Side-chain replacements in a minibinder against CyaY

The target was the iron donor protein CyaY from Myxococcota.

Target sequence: MDETRFDQLGRAELRAIEDAFEDVDPDDVEVSSSDGVLTLELRDGVKVVINTHRAARQIWMAAVASAWKFDYDDATGRWRTAAGDDLRDTIRRLVAERVGVEVPL

Starting binder sequence: RLERILRKLSPNLRRMFEEYLEDHGEEVLEDVDWDELEREVDRARREAIARGRPEEAGLYAYTAVMRYINRHQ

Computed backbone of the complex, before any changes:
């Protein structure tokens, strides 16, 4: 995947994730985006960080003890780990498990 | 100077950042204002501690590093 296409797809994905939290109470999940880094702060105080990695053509997600590297799957238009975990599903499940809120991801 | 920043990240995030540098090359660090970067990293770590989450200080530091690099690309 060339750099321009990756930047376009990666930016669109981070924007879509941010938009999905639009109607979520910020006391449940506070979302911020700064300098190409998207952060989620959950009600229990847990922080999750999501950023693009241009050289790797990946989206990276990090928490205190966890890290995920997602590749773009052209066939489905989804970002997935090598193990098959979907980026949006992972965020949705994490938020549901820790906060009890279902996000339209 | 780089080593001082790396020590402030958790082990898994230190490894992630080291991989980031290998992928981009250390050229991404050529014009770094190290005093500014350390101040931002230290502030981020203090924020985690002030919120009662010292175990996340390395994650906050990682976030500050990635934001700094993205602003200066």
């Amino acid at each position: 995947m060339d750099e321009t296409r990756f930047d376009q797809l990666g930016r669109a994905e981070l924007r879509a994730i941010e938009d999905a939290f639009e109607d979520v109470d910020p006391d449940d999940v506070e979302v911020s985006s700064s300098d190409g880094v998207l952060t989620l702060e959950l009600r229990d105080g847990v922080k999750v960080v999501i950023n693009t990695h241009r050289a790797a053509r990946q989206i990276w997600m990090a928490a205190v003890a966890s890290a995920w590297k997602f590749d773009y799957d052209d066939a489905t238009g989804r970002w997935r780990t090598a193990a098959g975990d979907d980026l949006r599903d992972t965020i949705r499940r994490l938020v549901a498990e820790r906060v009890g809120v279902e996000v339209p991801l | 100077r780089l080593e001082r920043i790396l020590r402030k990240l958790s082990p898994n995030l230190r490894r992630m950042f080291e991989e980031y540098l290998e992928d981009h090359g250390e050229e991404v660090l050529e014009d770094v204002d190290w005093d500014e970067l350390e101040r931002e990293v230290d502030r981020a770590r203090r924020e985690a501690i002030a919120r009662g989450r010292p175990e996340e200080a390395g994650l906050y530091a990682y976030t500050a590093v990635m934001r700094y690099i993205n602003r200066h690309q």

Every structure and every effect on binding described here was computed rather than measured.

1. Leu59Phe/Arg67Glu in the binder was expected to lower affinity relative to the starting design. Phe59 traded the target's Val49 for Val64. Arg67 had rested against target Ser34, Asp35 and Val37, whereas Glu67 formed a salt bridge with target Lys47 but sat near the like-charged Glu41. The binder also shifted, and neither replacement could be blamed alone.

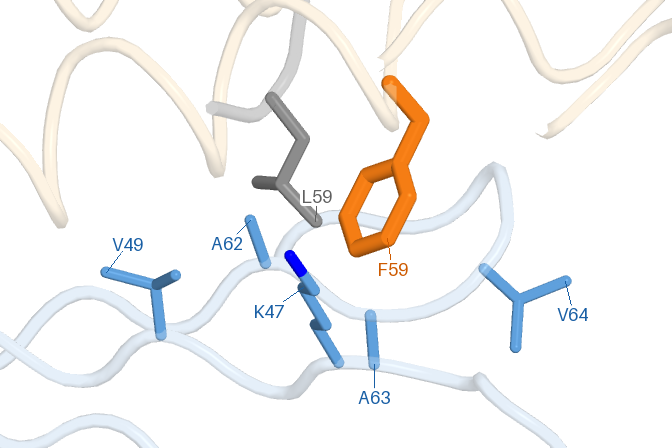
Leu59Phe, with the old side chain gray, the new one orange, and target Lys47, Val49, Ala62, Ala63 and Val64 blue. Here and below, any dashes link polar atoms that lie close in one sampled model; the discussion ignores those that don't recur across predictions.

2. Versus the current lead, still the starting design, Met16Ser/Arg67Val was predicted to bind far worse. Met16 had lain against target Trp60 and Ala67, and Arg67 against the region around target Asp35. The candidate could not be placed reliably, perhaps because two long contacting side chains were shortened together.

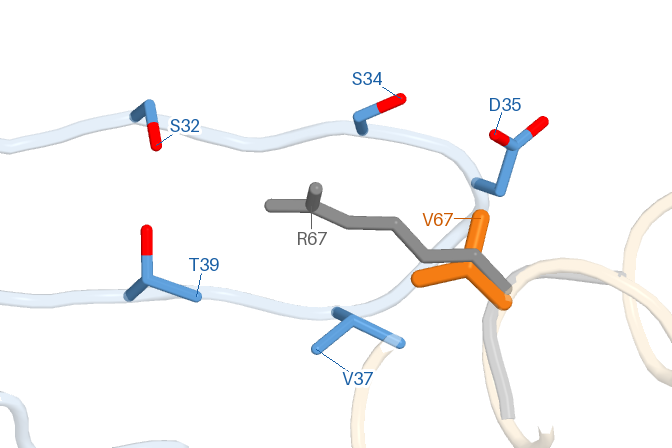
Arg67Val laid onto the earlier design's pose, beside target Ser32, Ser34, Asp35, Val37 and Thr39.

3. With Met66Tyr/Asn70Arg, the binder was modelled to grip the target worse. Tyr66, like methionine, only grazed target Val37 and Asn51. Arg70 exchanged a hydrogen bond to the target's Asp35 backbone for bonds to Thr52, while binder Tyr62 lost its bond to target Asn51. The new bonds apparently did not compensate.

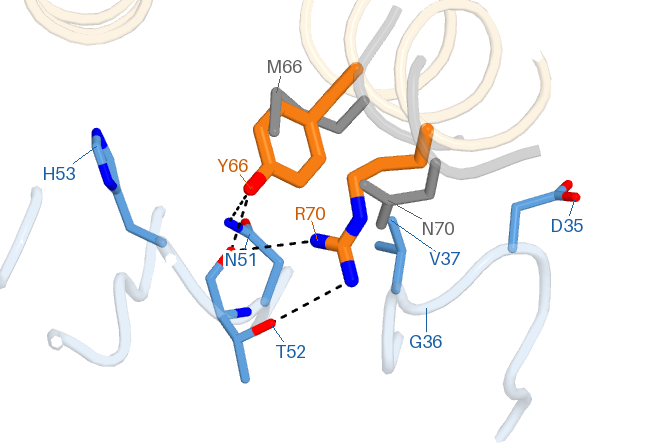
Met66Tyr/Asn70Arg near target Asp35, Val37, Asn51 and Thr52.

4. Glu56Leu/Asn70Glu was expected to leave affinity about the same, and was not kept. Both binder positions gave up hydrogen bonds to the target backbone, at Lys47 and Asp35 respectively. Leu56 instead touched target Val46 and Glu70 touched Val37, so new packing may have offset the losses.

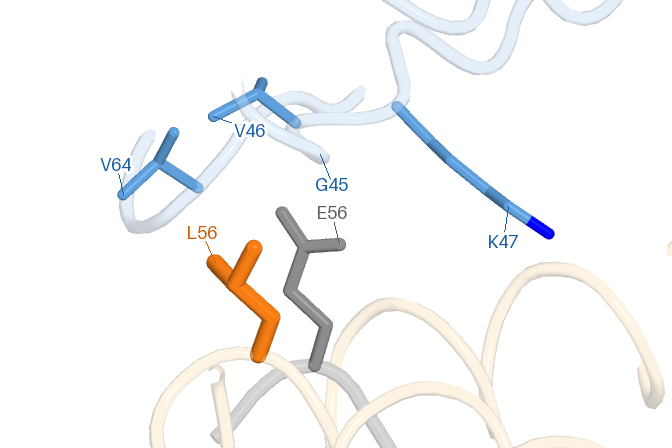
Glu56Leu beside target Gly45, Val46, Lys47 and Val64.

5. Against the current lead, Glu19Tyr/Gln73Met was predicted to bind worse. Glu19 had formed a salt bridge with target Lys69, while the neutral tyrosine found no lasting partner. Met73 bonded to target Arg54, but through backbone rather than its new side chain. The lost charge pair was a plausible cause.

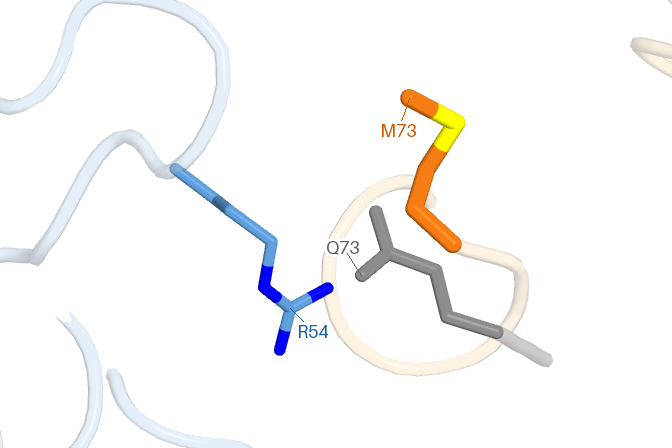
Gln73Met beside target Arg54.

6. With Glu36Arg/Leu59Val, the computed grip improved, and this candidate became the current lead. Position 36 had no persistent target contact before or after. In the binder's last helix, Val59 kept target Lys47 but let go of Val49, Ala62 and Ala63. Elsewhere, binder Glu19 reached target Trp60, and binder His24 bonded to the target's Ala55 backbone. A smaller residue at 59 may have let the binder settle better, though its effect was not isolated.

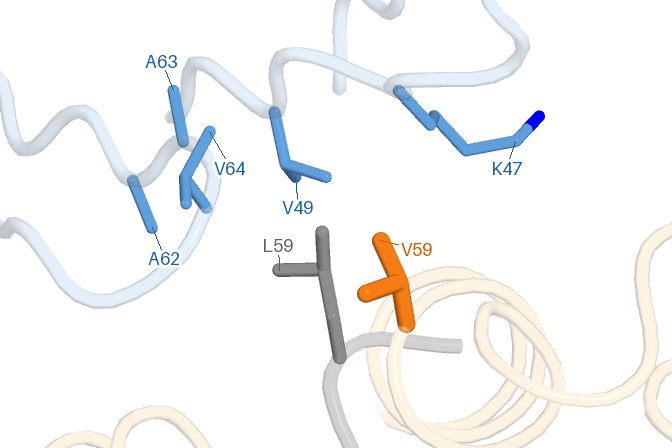
Leu59Val among target Lys47, Val49, Ala62, Ala63 and Val64.

7. Asn12Ala/His24Tyr was expected to lower affinity sharply. Alanine, lacking an amide side chain, lost Asn12's hydrogen bond to the target's Val64 backbone. Tyr24 retained histidine's contacts with target His53 and Ala55 and added a bond to the Arg54 backbone. That made position 12 the likelier cause, although binder Tyr62 also lost its bond to target Asn51.

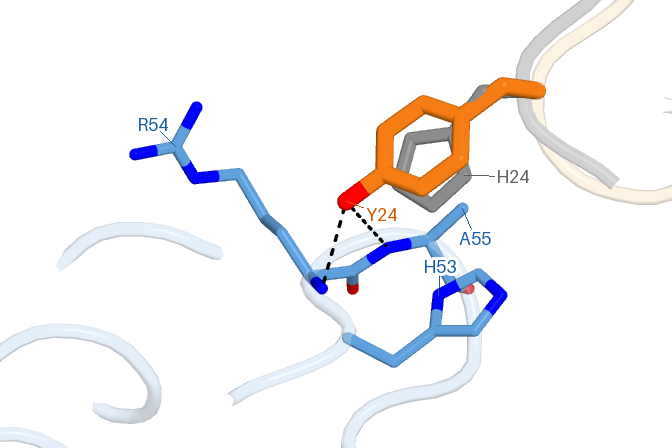
His24Tyr beside target His53, Arg54 and Ala55.

8. Versus the current lead, Asn12Gly/Asn70Ser was predicted to bind far worse. Gly12 lost the bond to the target's Val64 backbone, and the shorter Ser70 lost the one to the Asp35 backbone. Glycine also tends to destabilize helices, which may have added to the cost in the binder's second helix.

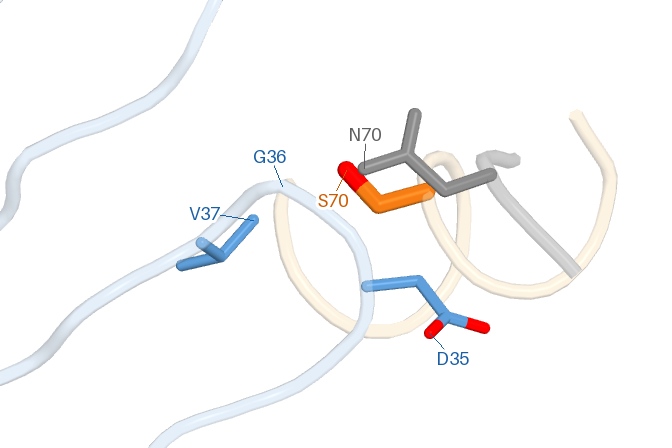
Asn70Ser near target Asp35, Gly36 and Val37.

9. With Arg53Gln/Arg71Met, the modelled grip was much weaker. Gln53, in a binder loop, stayed against target Gly45 and bonded to the Asp44 backbone. Met71, however, hardly reached target Asp35, with which arginine had formed a salt bridge. This suggested that the acidic target loop preferred a positive partner.

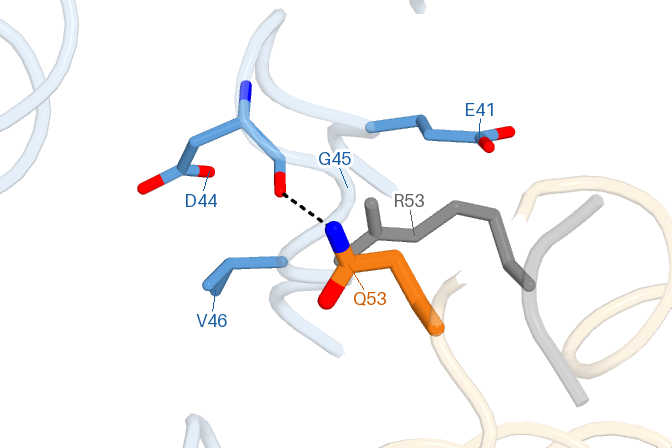
Arg53Gln near target Glu41, Asp44, Gly45 and Val46.

10. Leu13Phe/Arg51Ala was expected to reduce affinity. The larger Phe13 added target Val49 to an existing contact with Ala62, but Ala51 gave up arginine's salt bridges to target Glu30 and Glu41. Extra hydrophobic contact seemingly could not make up for the missing charge.

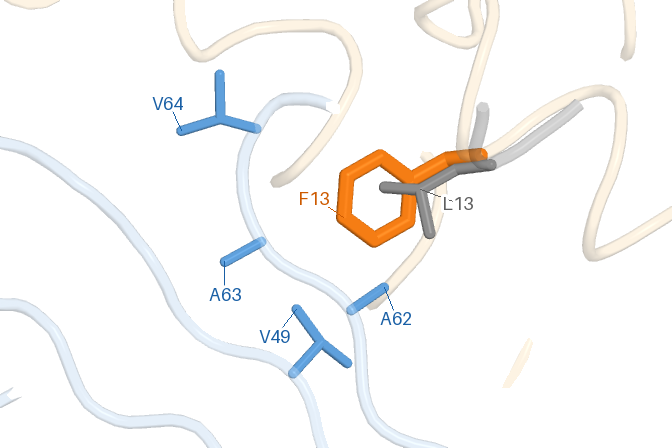
Leu13Phe beside target Val49, Ala62, Ala63 and Val64.

11. Compared with the current lead, His24Leu/Val59Ile was predicted to bind better, and both replacements were carried forward. Ile59, one carbon larger than valine, regained Val49 on a target strand while keeping Lys47. Leu24 lost the bond to the target's Ala55 backbone and made only glancing contact, while binder Tyr20 gained target Trp60. Improved hydrophobic packing was a reasonable explanation, with either replacement possibly contributing.

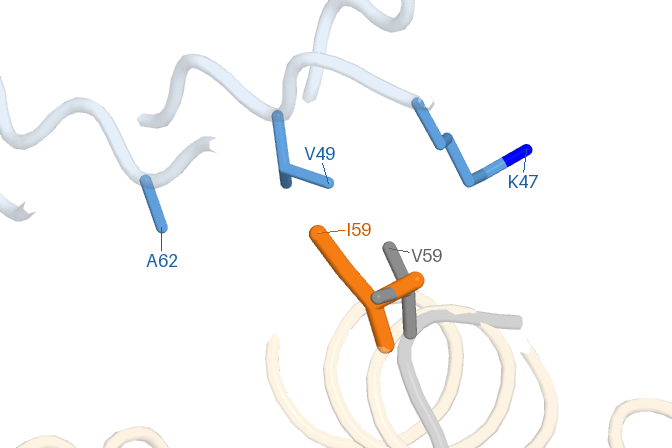
Val59Ile beside target Lys47, Val49 and Ala62.

12. With Asp31Gly/Ile59Leu, the binder was computed to hold the target less well. Leu59 touched more of the target, adding Ala62, Ala63 and Val64, but binder Tyr60 lost its hydrogen bond to target Glu41. Position 31 had no stable contact in either form. Leucine's shape may have disturbed its neighbors, or glycine may have loosened the binder's third helix.

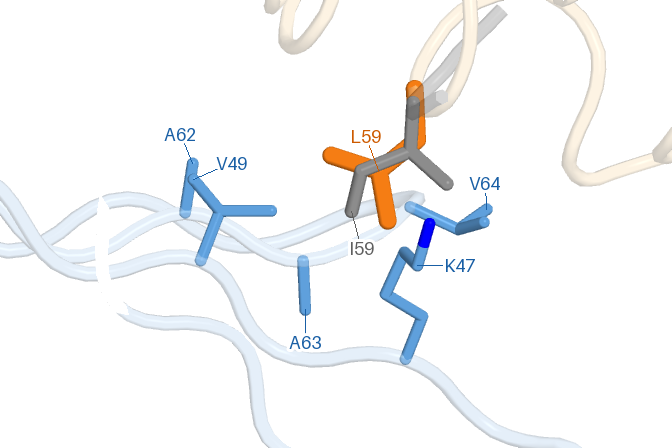
Ile59Leu among target Lys47, Val49, Ala62, Ala63 and Val64.

13. Glu19Ile/Arg71Gly was expected to lower affinity greatly. It removed the binder's salt-bridge partners for target Lys69 and Asp35, one from each of two helices. No dependable binding arrangement emerged, consistent with those charge pairs helping to orient the binder.

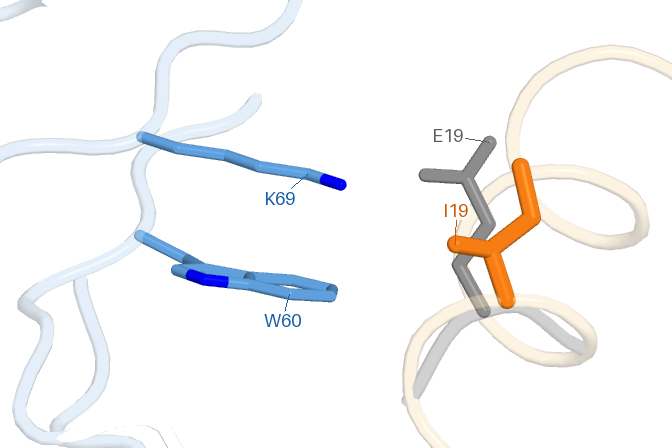
Glu19Ile laid onto the earlier design's pose, beside target Trp60 and Lys69.

14. Versus the current lead, Tyr62Asn/Arg67Ser was predicted to bind far worse. Tyr62 had covered target Val49, while Arg67 had bonded to target Ser32 and lain along Ser34, Asp35 and Val37. Small polar residues probably could not span those surfaces, but this candidate's placement was too uncertain to assign new contacts.

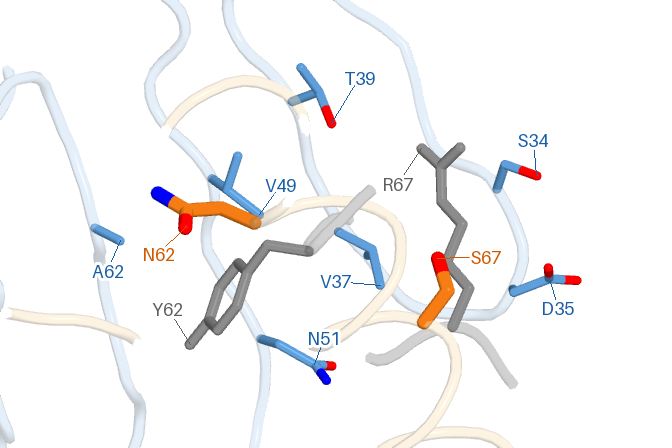
Tyr62Asn/Arg67Ser with target Ser34, Asp35, Val37, Val49 and Asn51.

15. With Ile59Val/Arg67Trp, the modelled grip was far poorer. Val59 left target Lys47 and Val49 for Val64. Trp67 spread across target Ser32 to Ser34 and bonded to Thr39, but lost the Ser32 bond and the Asp35 contact. Since valine had appeared in an earlier lead, the bulky, uncharged tryptophan was the stronger suspect.

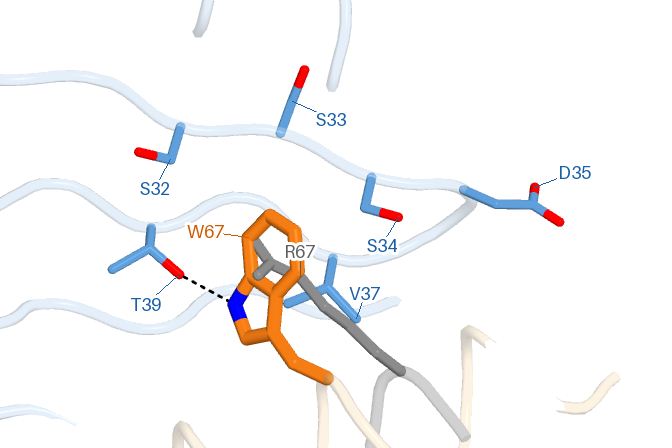
Arg67Trp among target Ser32, Ser33, Ser34, Asp35, Val37 and Thr39.

16. Met16Val/Glu56Ala was expected to raise affinity, and this candidate became the current lead. Val16 kept target Trp60 but lost Ala67, and Ala56 dropped the bond to the target's Lys47 backbone. These local losses did not explain the gain. Binder Asn12, however, added bonds to the target backbone at Ala63 and Ser66, so the smaller side chains may have allowed a closer fit there.

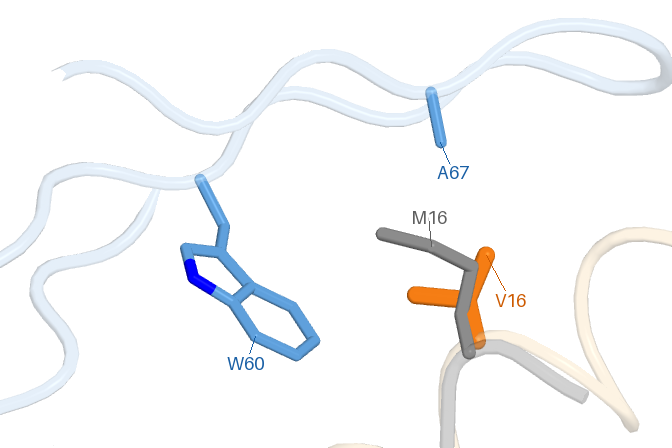
Met16Val beside target Trp60 and Ala67.

17. Against the current lead, Arg53Asp/Met66Gln was predicted to bind far worse. Arg53 had formed a salt bridge with target Glu41 and a hydrogen bond to the Arg43 backbone. Asp53 kept neither, and binder Asn12 lost its recently gained bonds. Gln66 bonded to target Asn51, but reversing a charge beside an acidic surface probably outweighed that.

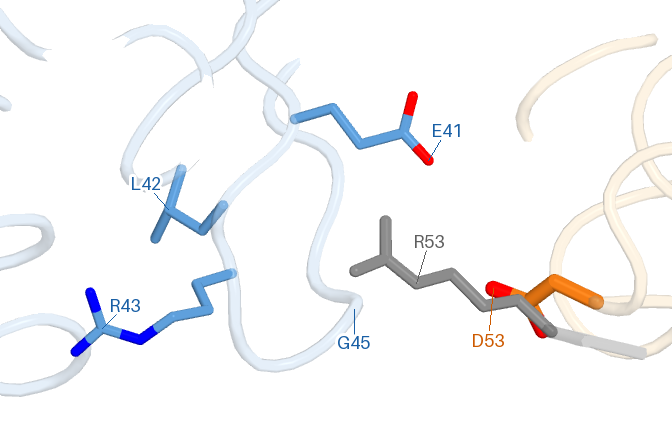
Arg53Asp near target Glu41, Leu42, Arg43 and Gly45.

The best design overall was candidate 16, which carried Met16Val/His24Leu/Glu36Arg/Glu56Ala/Leu59Ile relative to the start. It was predicted to bind far better than the starting design, with a confidently modelled interface.

Final binder sequence: RLERILRKLSPNLRRVFEEYLEDLGEEVLEDVDWDRLEREVDRARREAIARGRPEAAGIYAYTAVMRYINRHQ

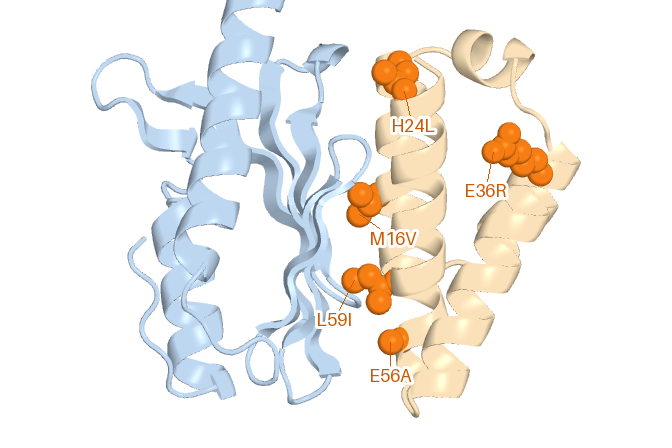
The final complex, with the target pale blue, the binder pale orange and side chains that differ from the start as orange spheres.

The predictions favored a binder that matched the target's charges: arginines at 51 and 53 facing the target's Glu30 and Glu41 patch, arginines at 67 and 71 around target Asp35, and glutamate at 19 opposite target Lys69. Binder Asn12 and Asn70 supplied hydrogen bonds to the target backbone, while binder Asp23 and Tyr60 bonded to target His53 and Glu41, respectively.

For packing, they favored a compact, beta-branched residue at binder position 59, with isoleucine joining Tyr62 over target Val49, and hydrophobic side chains such as Val16 and Tyr20 against target Trp60. Binder positions 24 and 56 could do without their hydrogen bonds.

The changes to avoid, by these predictions, were removing or reversing the paired charges, shrinking binder Asn12, and adding bulk at the expense of existing polar contacts. Because replacements always came in pairs, each single-position preference remained an inference.